A lone tryptophan sat on a strand at the binding site of the target, a cytoplasmic protein from Brachybacterium, among methionines, aromatic rings and positively charged side chains. An 89-residue minibinder met this surface mainly through its third helix and the acidic loop after it. All structures and binding effects described here were computed, and none was measured.

Target sequence: MDGTALQQVARARAEELPAAKMTLPFGPDYDVAKVLGKMFLLLTEAKGTPVAVVKAEPRDAEALRGAHPEITPGYHMNKRHWITLNPGGLEAEFVRELVTDSYLLVVETLPRARRPVDPQTFLAAEGGTGTSSTDGPAA

Starting binder sequence: MIRITFAMLYRLVKEVRRSPEAMRDFRAFLARNPIVFLAYEAIASDGDEDGDDTVELSEEEVDALRRFMRRNGYERDLDELEEEVAASQ

Structure prediction before any mutation:
């Protein structure tokens, strides 16, 4: 998918995640998604190319870069924990998964009492054939 | 481009957060220095200082960081910055 579509998929997923907020610290040049003040997604242009930057476990970051030419080291960020998603052959559902994974990694860094979701069970609760309307998501 | 370690930036940020006046000045500094802002946000999201990774800053960005450290009295951090600048050459 092209860079505009890549960023819209990533933004749409970020906006669905509990307690996530999009911020514009420098106007339209840098869109930063945060959960309780901690960044999990950056939307920007790298050398004129629209990209999405997300957190990953170090082993996953290395494996993803090795398997996908569209996945490169984090743009201006420490390369062990951050990856850049570039336009190309990445599927929309895969991009959504990477955004969700980044969000959950950042949630794990929060004090347990302040976590908006349980990072160990969130995907199981969300990933059914539909969310039950009788119980809300965990806070 | 000059390579600055995330470890040095992390240590600086911890000191800055202890002073409301320094933190206000730092927020204004970050608003004018997007690459340092991105490095700061990455550090804040990791929870811990880790590794020997670097961020590449222009000479202008390094000069801005020097001025910030000087006007806030971060002499030890400034010495460390100059050592890293020298090592990057």
């Amino acid at each position: 998918m092209d860079g505009t579509a890549l960023q819209q998929v990533a933004r749409a997923r970020a906006e669905e995640l509990p307690a996530a907020k999009m911020t514009l610290p420098f106007g339209p040049d840098y869109d930063v998604a945060k959960v309780l003040g901690k960044m999990f997604l950056l939307l920007t242009e790298a050398k004129g190319t629209p990209v999405a930057v997300v957190k990953a476990e170090p082993r996953d970051a290395e494996a993803l870069r090795g398997a996908h030419p569209e996945i490169t080291p984090g743009y201006h960020m420490n390369k062990r924990h951050w990856i850049t998603l570039n336009p190309g052959g990445l599927e929309a559902e895969f991009v959504r998964e990477l955004v969700t994974d980044s969000y959950l990694l950042v949630v794990e860094t929060l004090p347990r009492a302040r976590r908006p979701v349980d990072p160990q069970t969130f995907l199981a609760a969300e990933g059914g054939t539909g969310t039950s309307s009788t119980d809300g998501p965990a806070a | 481009m000059i390579r600055i370690t995330f470890a040095m930036l992390y240590r600086l940020v911890k000191e800055v957060r202890r002073s409301p006046e320094a933190m206000r000045d730092f927020r204004a500094f970050l608003a004018r220095n997007p690459i340092v802002f991105l490095a700061y946000e990455a550090i804040a999201s990791d929870g811990d200082e880790d590794g020997d990774d670097t961020v590449e800053l222009s000479e202008e960005e390094v000069d801005a960081l020097r001025r910030f450290m000087r006007r806030n009295g971060y002499e030890r951090d400034l010495d460390e910055l100059e050592e890293e600048v020298a090592a990057s050459q």

Each mutant was made from the best design so far, the incumbent, and compared with it.

## Mutant 1: Ala42Ser

In the binder's third helix, Ala42 rested against the target's Met77 and Trp82. Serine left predicted binding about level and was not kept. It preserved both contacts and hydrogen-bonded to the backbone of target Asn78, but binder Asp46 lost its own bond to that residue, perhaps cancelling the benefit.

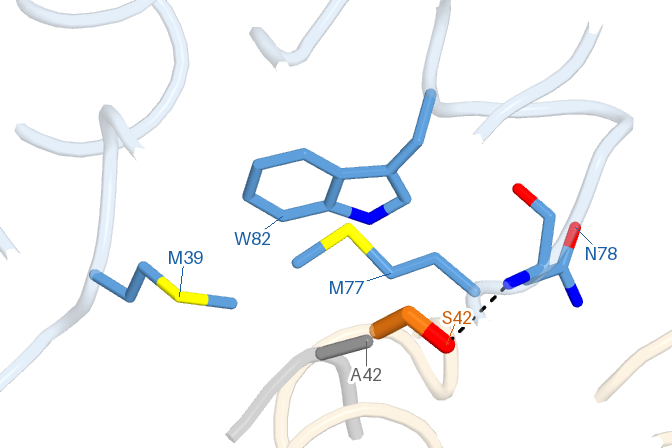
Ala42Ser, with the old side chain in gray, the new in orange, and target Met39, Met77, Asn78 and Trp82 in blue. Only one of the repeated predictions is pictured each time, with dashes for its possible hydrogen bonds; some don't hold up in repeat predictions, and the text doesn't count them.

## Mutant 2: Ile35Val

Binder Ile35, early in the same helix, leaned on target His76. Shortening it to valine made no appreciable difference in silico, and the incumbent stayed. Valine still reached the histidine, suggesting that the extra carbon was dispensable.

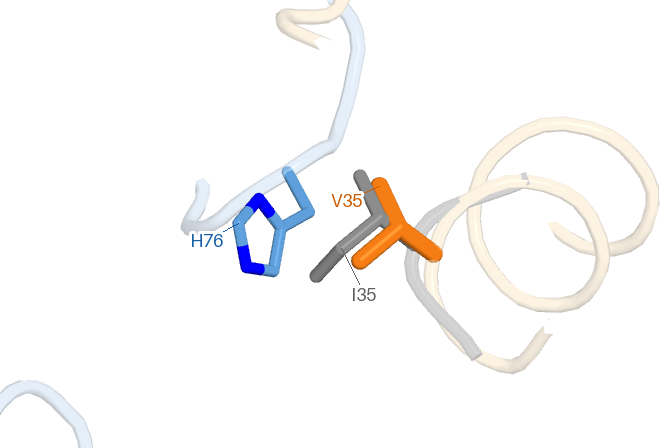
Ile35Val beside target His76.

## Mutant 3: Ala31Gly

Ala31, in the binder's second helix, only grazed target Phe26. The glycine mutant was predicted to bind about as well and was set aside. Contact remained marginal, so the methyl group probably contributed little.

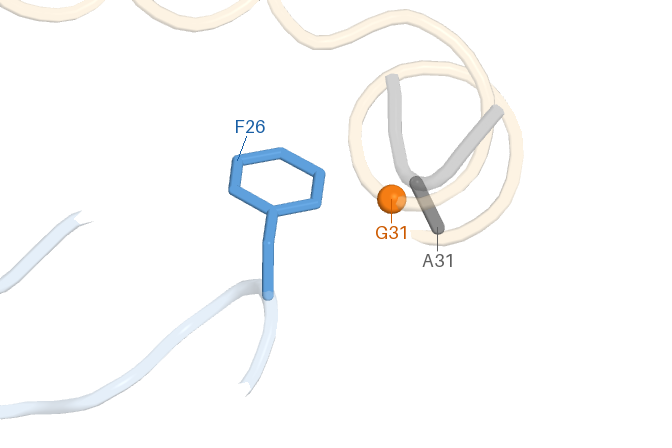
Ala31Gly near target Phe26.

## Mutant 4: Ser45Val

From the third helix, binder Ser45 touched target Trp82, hydrogen-bonded to the backbone of target Met39, and bonded through its own backbone to target Lys55. Valine brought a large predicted gain, and this mutant became the incumbent.

Both hydrogen bonds disappeared, and valine packed against the target's Lys38, Lys55 and Trp82. A branched hydrocarbon plausibly suited the indole ring and the lysines' nonpolar stems better than a hydroxyl did. Nearby shifts may also have helped: binder Asp46 traded its bond to target Asn78 for contact with Trp82, binder Glu49 reached target His81, and the backbone of binder Asp50 bonded to Asn78.

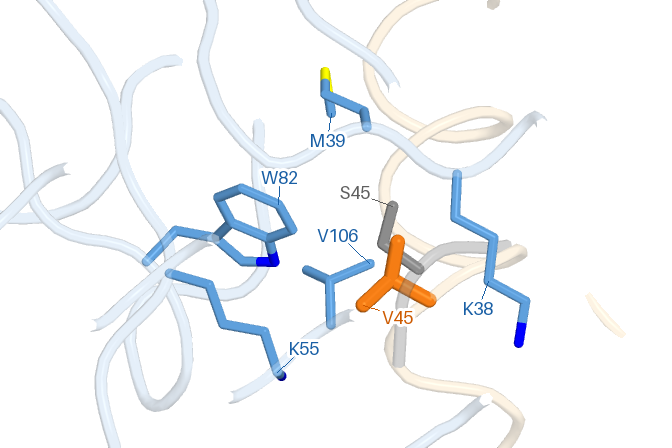
Ser45Val among target Lys38, Met39, Lys55, Trp82 and Val106.

## Mutant 5: Ala44Tyr

The adjacent binder residue, Ala44, barely reached target Lys38. With tyrosine there, predicted binding was far weaker. The ring lay against Lys38, and binder Val45 gained contact with target Met39. These added contacts did not explain the loss, though the ring's bulk may have been hard to accommodate.

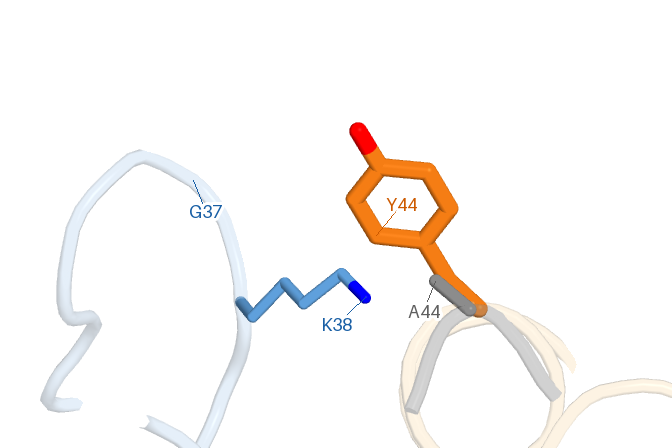
Ala44Tyr beside target Gly37 and Lys38.

## Mutant 6: Asp53Ser

In the binder's loop, Asp53 lay against target Asn78 and Lys79, holding the lysine by a salt bridge and a hydrogen bond to its backbone. The serine mutant underperformed badly in silico. Serine scarcely touched either residue, and binder Ala42 lost its packing on target Met77 and Trp82. The carboxylate probably anchored the loop and helped seat the helix.

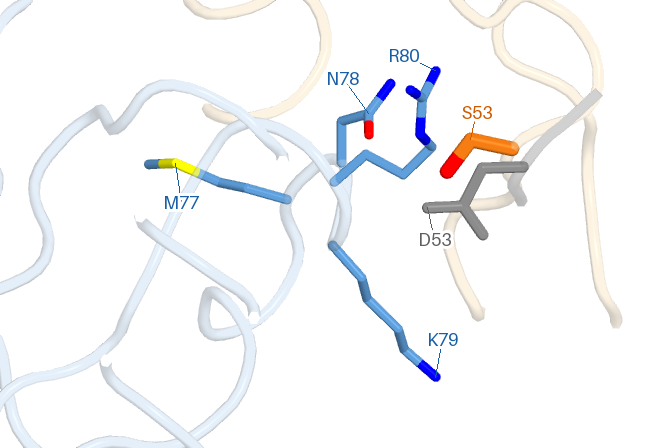
Asp53Ser with target Met77, Asn78, Lys79 and Arg80.

## Mutant 7: Pro34Met

Near the start of the third helix, binder Pro34 nestled against the target's Phe26 and Tyr30. Methionine was predicted to diminish binding sharply. It met both rings, but distant contacts with target Trp82 and Lys79 lapsed. A flexible chain may have positioned the helix less well than proline's rigid ring.

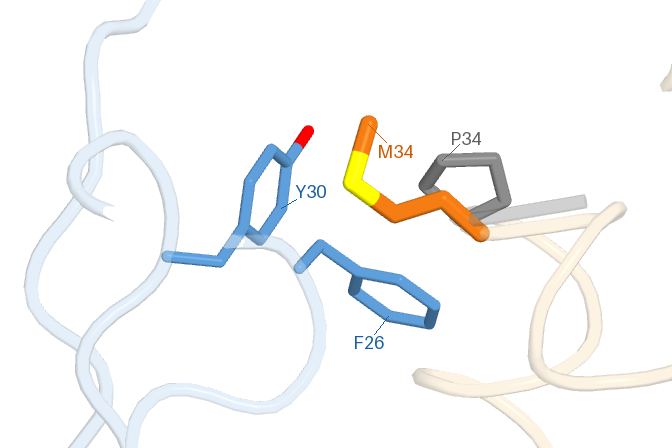
Pro34Met against target Phe26 and Tyr30.

## Mutant 8: Glu41Gln

Midway along that helix, binder Glu41 formed a salt bridge with target Lys34 and touched target Met39. A large predicted loss followed the edit. Glutamine, similar in size but neutral, kept the methionine contact without the bridge, pointing to charge as the important property.

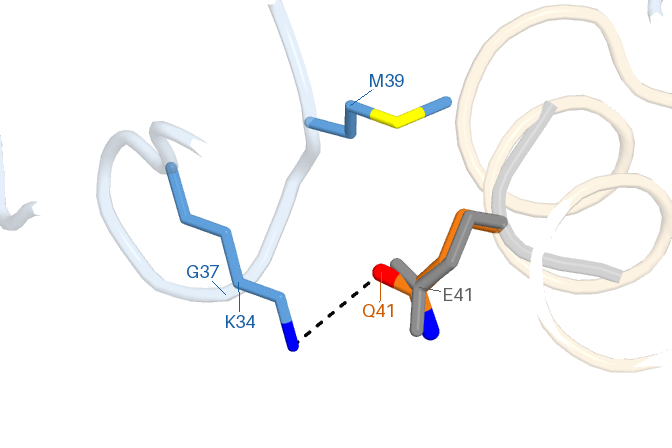
Glu41Gln with target Lys34, Gly37 and Met39.

## Mutant 9: Ala42Ser alongside Val45

Binder Ala42 still rested on target Met77 and Trp82 when serine was tried in the Val45 incumbent. This time predicted binding was much weaker. Serine again bonded to the backbone of target Asn78, but binder Asp46, Glu49 and Asp50 lost the contacts they had gained with Val45. An edit tolerated in one background apparently disturbed the arrangement of another.

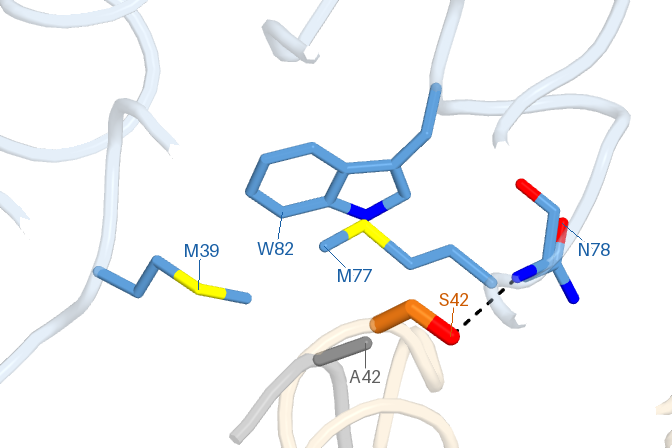
Ala42Ser amid target Met39, Met77, Asn78 and Trp82.

## Mutant 10: Ala44Glu

This edit placed an acid where binder Ala44 skimmed target Lys38. The mutant roughly matched the incumbent in silico and did not replace it. Glutamate formed no salt bridge with the lysine, which may explain the lack of benefit. Binder Glu49 and Asp50 shed contacts at no evident cost.

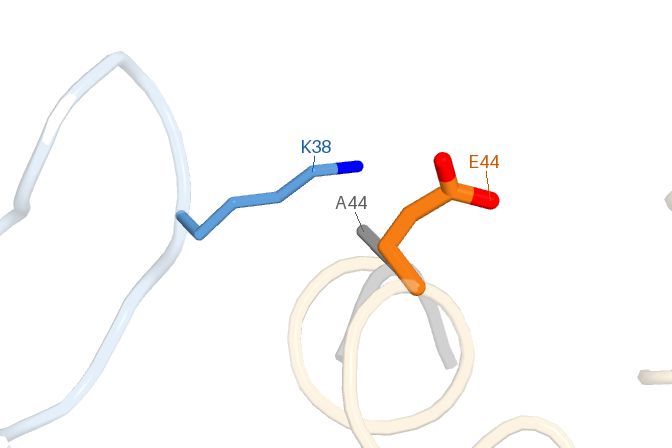
Ala44Glu near target Lys38.

## Mutant 11: Asp52Pro

Asp52, in the binder's loop, made a salt bridge with target Arg80. Proline caused a steep predicted loss. It hardly reached the arginine, and binder Asp50 lost its packing there and its backbone bond to target Asn78. Both the missing charge and a constrained backbone could have been responsible.

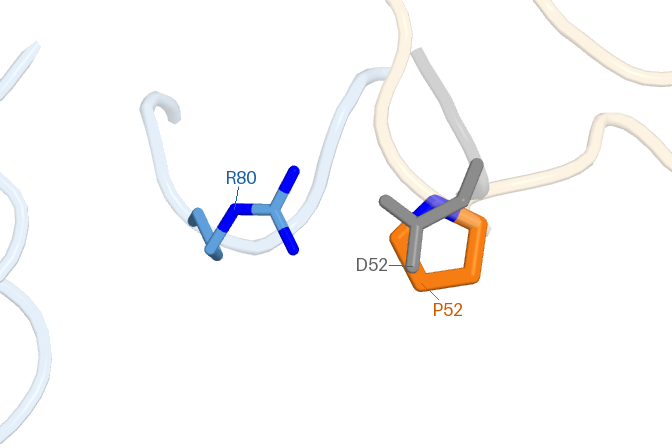
Asp52Pro beside target Arg80.

## Mutant 12: Ala42Leu

A larger hydrocarbon replaced binder Ala42 against target Met77 and Trp82. The mutant underperformed the incumbent in silico. Leucine kept those partners and added target Met39 and Lys79, but binder Asp46 no longer packed on target His81 and Trp82. Like serine in this background, leucine seemed to gain contacts at its neighbors' expense.

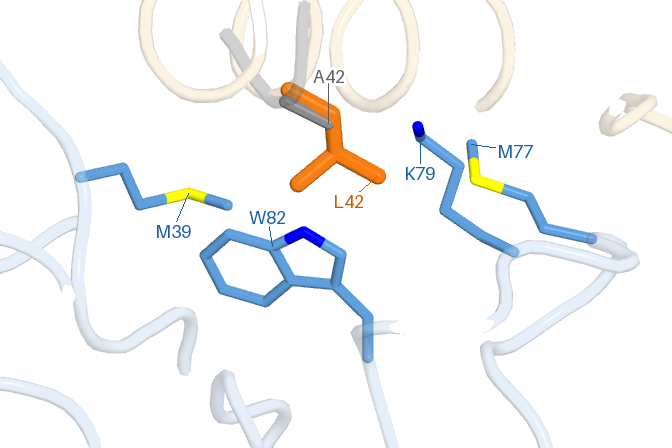
Ala42Leu among target Met39, Met77, Lys79 and Trp82.

## Mutant 13: Asp46Val

Late in the third helix, binder Asp46 made a salt bridge with target Lys55, touched target His81 and Trp82, and hydrogen-bonded to the tryptophan. Valine was predicted to diminish binding. It packed against the target's Asn78, His81 and Trp82, which probably could not repay the lost polar interactions.

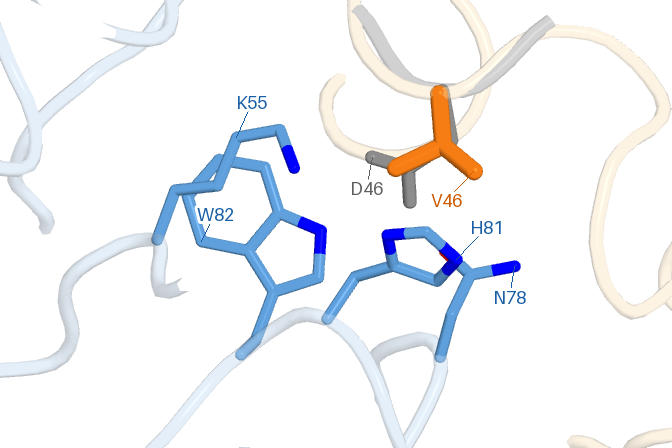
Asp46Val with target Lys55, Asn78, His81 and Trp82.

## Mutant 14: Pro34Ala

A small side chain replaced binder Pro34 against target Phe26 and Tyr30. Predicted binding became far weaker. Alanine retained both contacts, while the binder's Asp50 and Thr54 lost backbone hydrogen bonds to the target. Since methionine had fared similarly, proline's shape and rigidity likely mattered more than size.

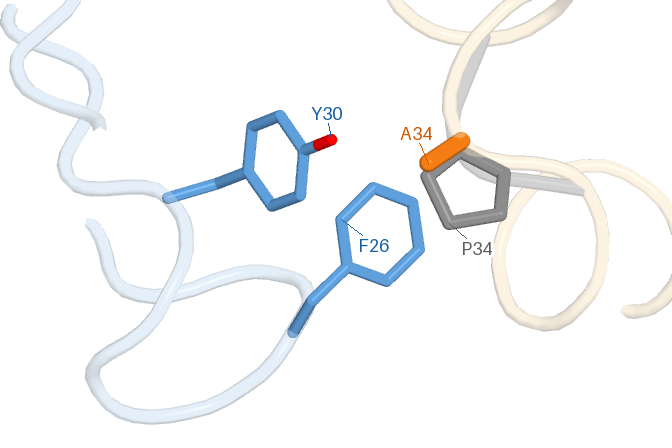
Pro34Ala against target Phe26 and Tyr30.

## Mutant 15: Ala44Asp

Binder Ala44, just brushing target Lys38, was exchanged for the shorter acid. The result was a predicted loss. Aspartate barely met the lysine, and the same loop contacts vanished as with glutamate, so contacts did not separate the two. Aspartate's lower helix propensity offered a possible reason.

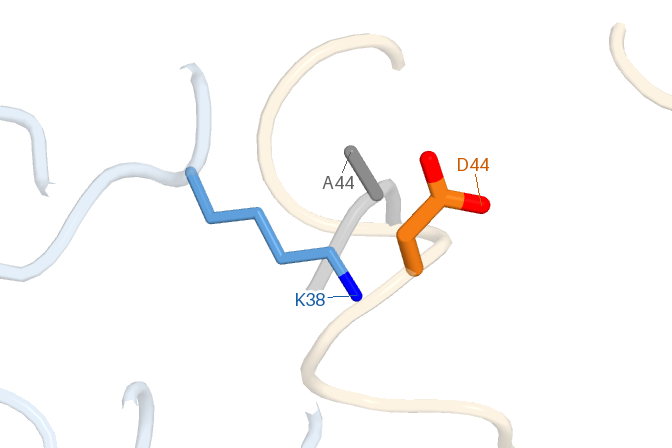
Ala44Asp near target Lys38.

## Mutant 16: Glu41Ala

This edit truncated binder Glu41, which paired with target Lys34 and lay on target Met39. In silico, the mutant underperformed by a wide margin. It could not be placed reliably on the target, leaving its contacts unknown, but the outcome fitted the need for charge suggested by glutamine.

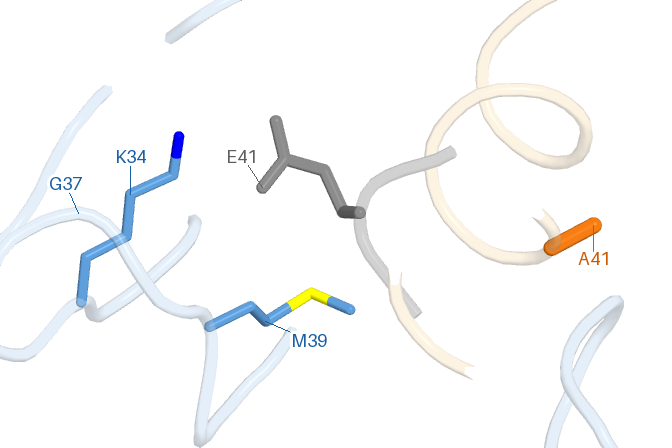
Glu41Ala laid onto the incumbent's pose, with target Lys34, Gly37 and Met39.

## Mutant 17: Phe37Tyr

In the third helix, binder Phe37 packed against the target's Pro25 and Phe26. Tyrosine was predicted to boost binding, and the mutant became the incumbent. Its ring kept the same partners, so contacts did not account for the gain; the hydroxyl may have suited a partly exposed position.

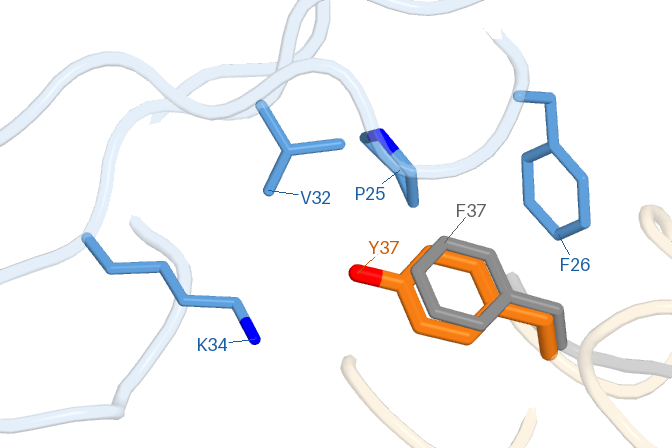
Phe37Tyr with target Pro25, Phe26, Val32 and Lys34.

## The final design and the target's preferences

The best design carried Ser45Val and Phe37Tyr. It far outperformed the start in silico, and its interface was modelled with confidence.

Final binder sequence: MIRITFAMLYRLVKEVRRSPEAMRDFRAFLARNPIVYLAYEAIAVDGDEDGDDTVELSEEEVDALRRFMRRNGYERDLDELEEEVAASQ

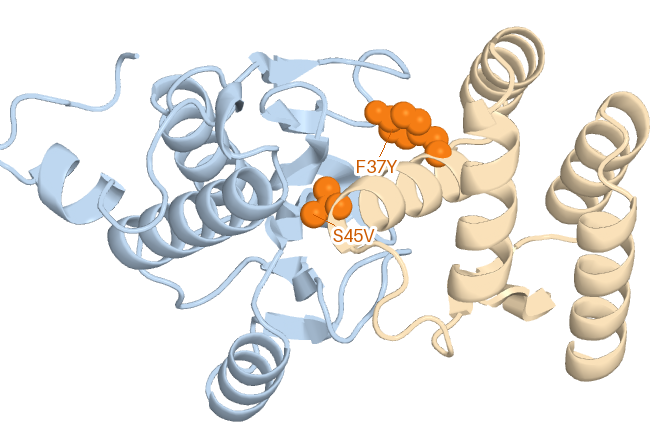
The final complex, with the target in pale blue, the binder in pale orange, and the side chains from Phe37Tyr and Ser45Val as orange spheres.

The predictions favored a helix with a closely fitted, largely nonpolar face. At one end, the binder's rigid Pro34 and aromatic Tyr37 met the target patch of Pro25, Phe26 and Tyr30. Farther along, its small Ala42 and branched Val45 met target Trp82. Binder Phe6 and Leu38 added packing but were never varied, and position 35 accepted either isoleucine or valine.

Around that face, the predictions favored acids paired with the target's bases: binder Glu41 with Lys34, Asp46 with Lys55, Asp52 with Arg80, and Asp53 with Lys79. They disfavored removing those charges, replacing the binder's Pro34, enlarging its Ala42 once Val45 was present, and placing tyrosine or aspartate at its position 44.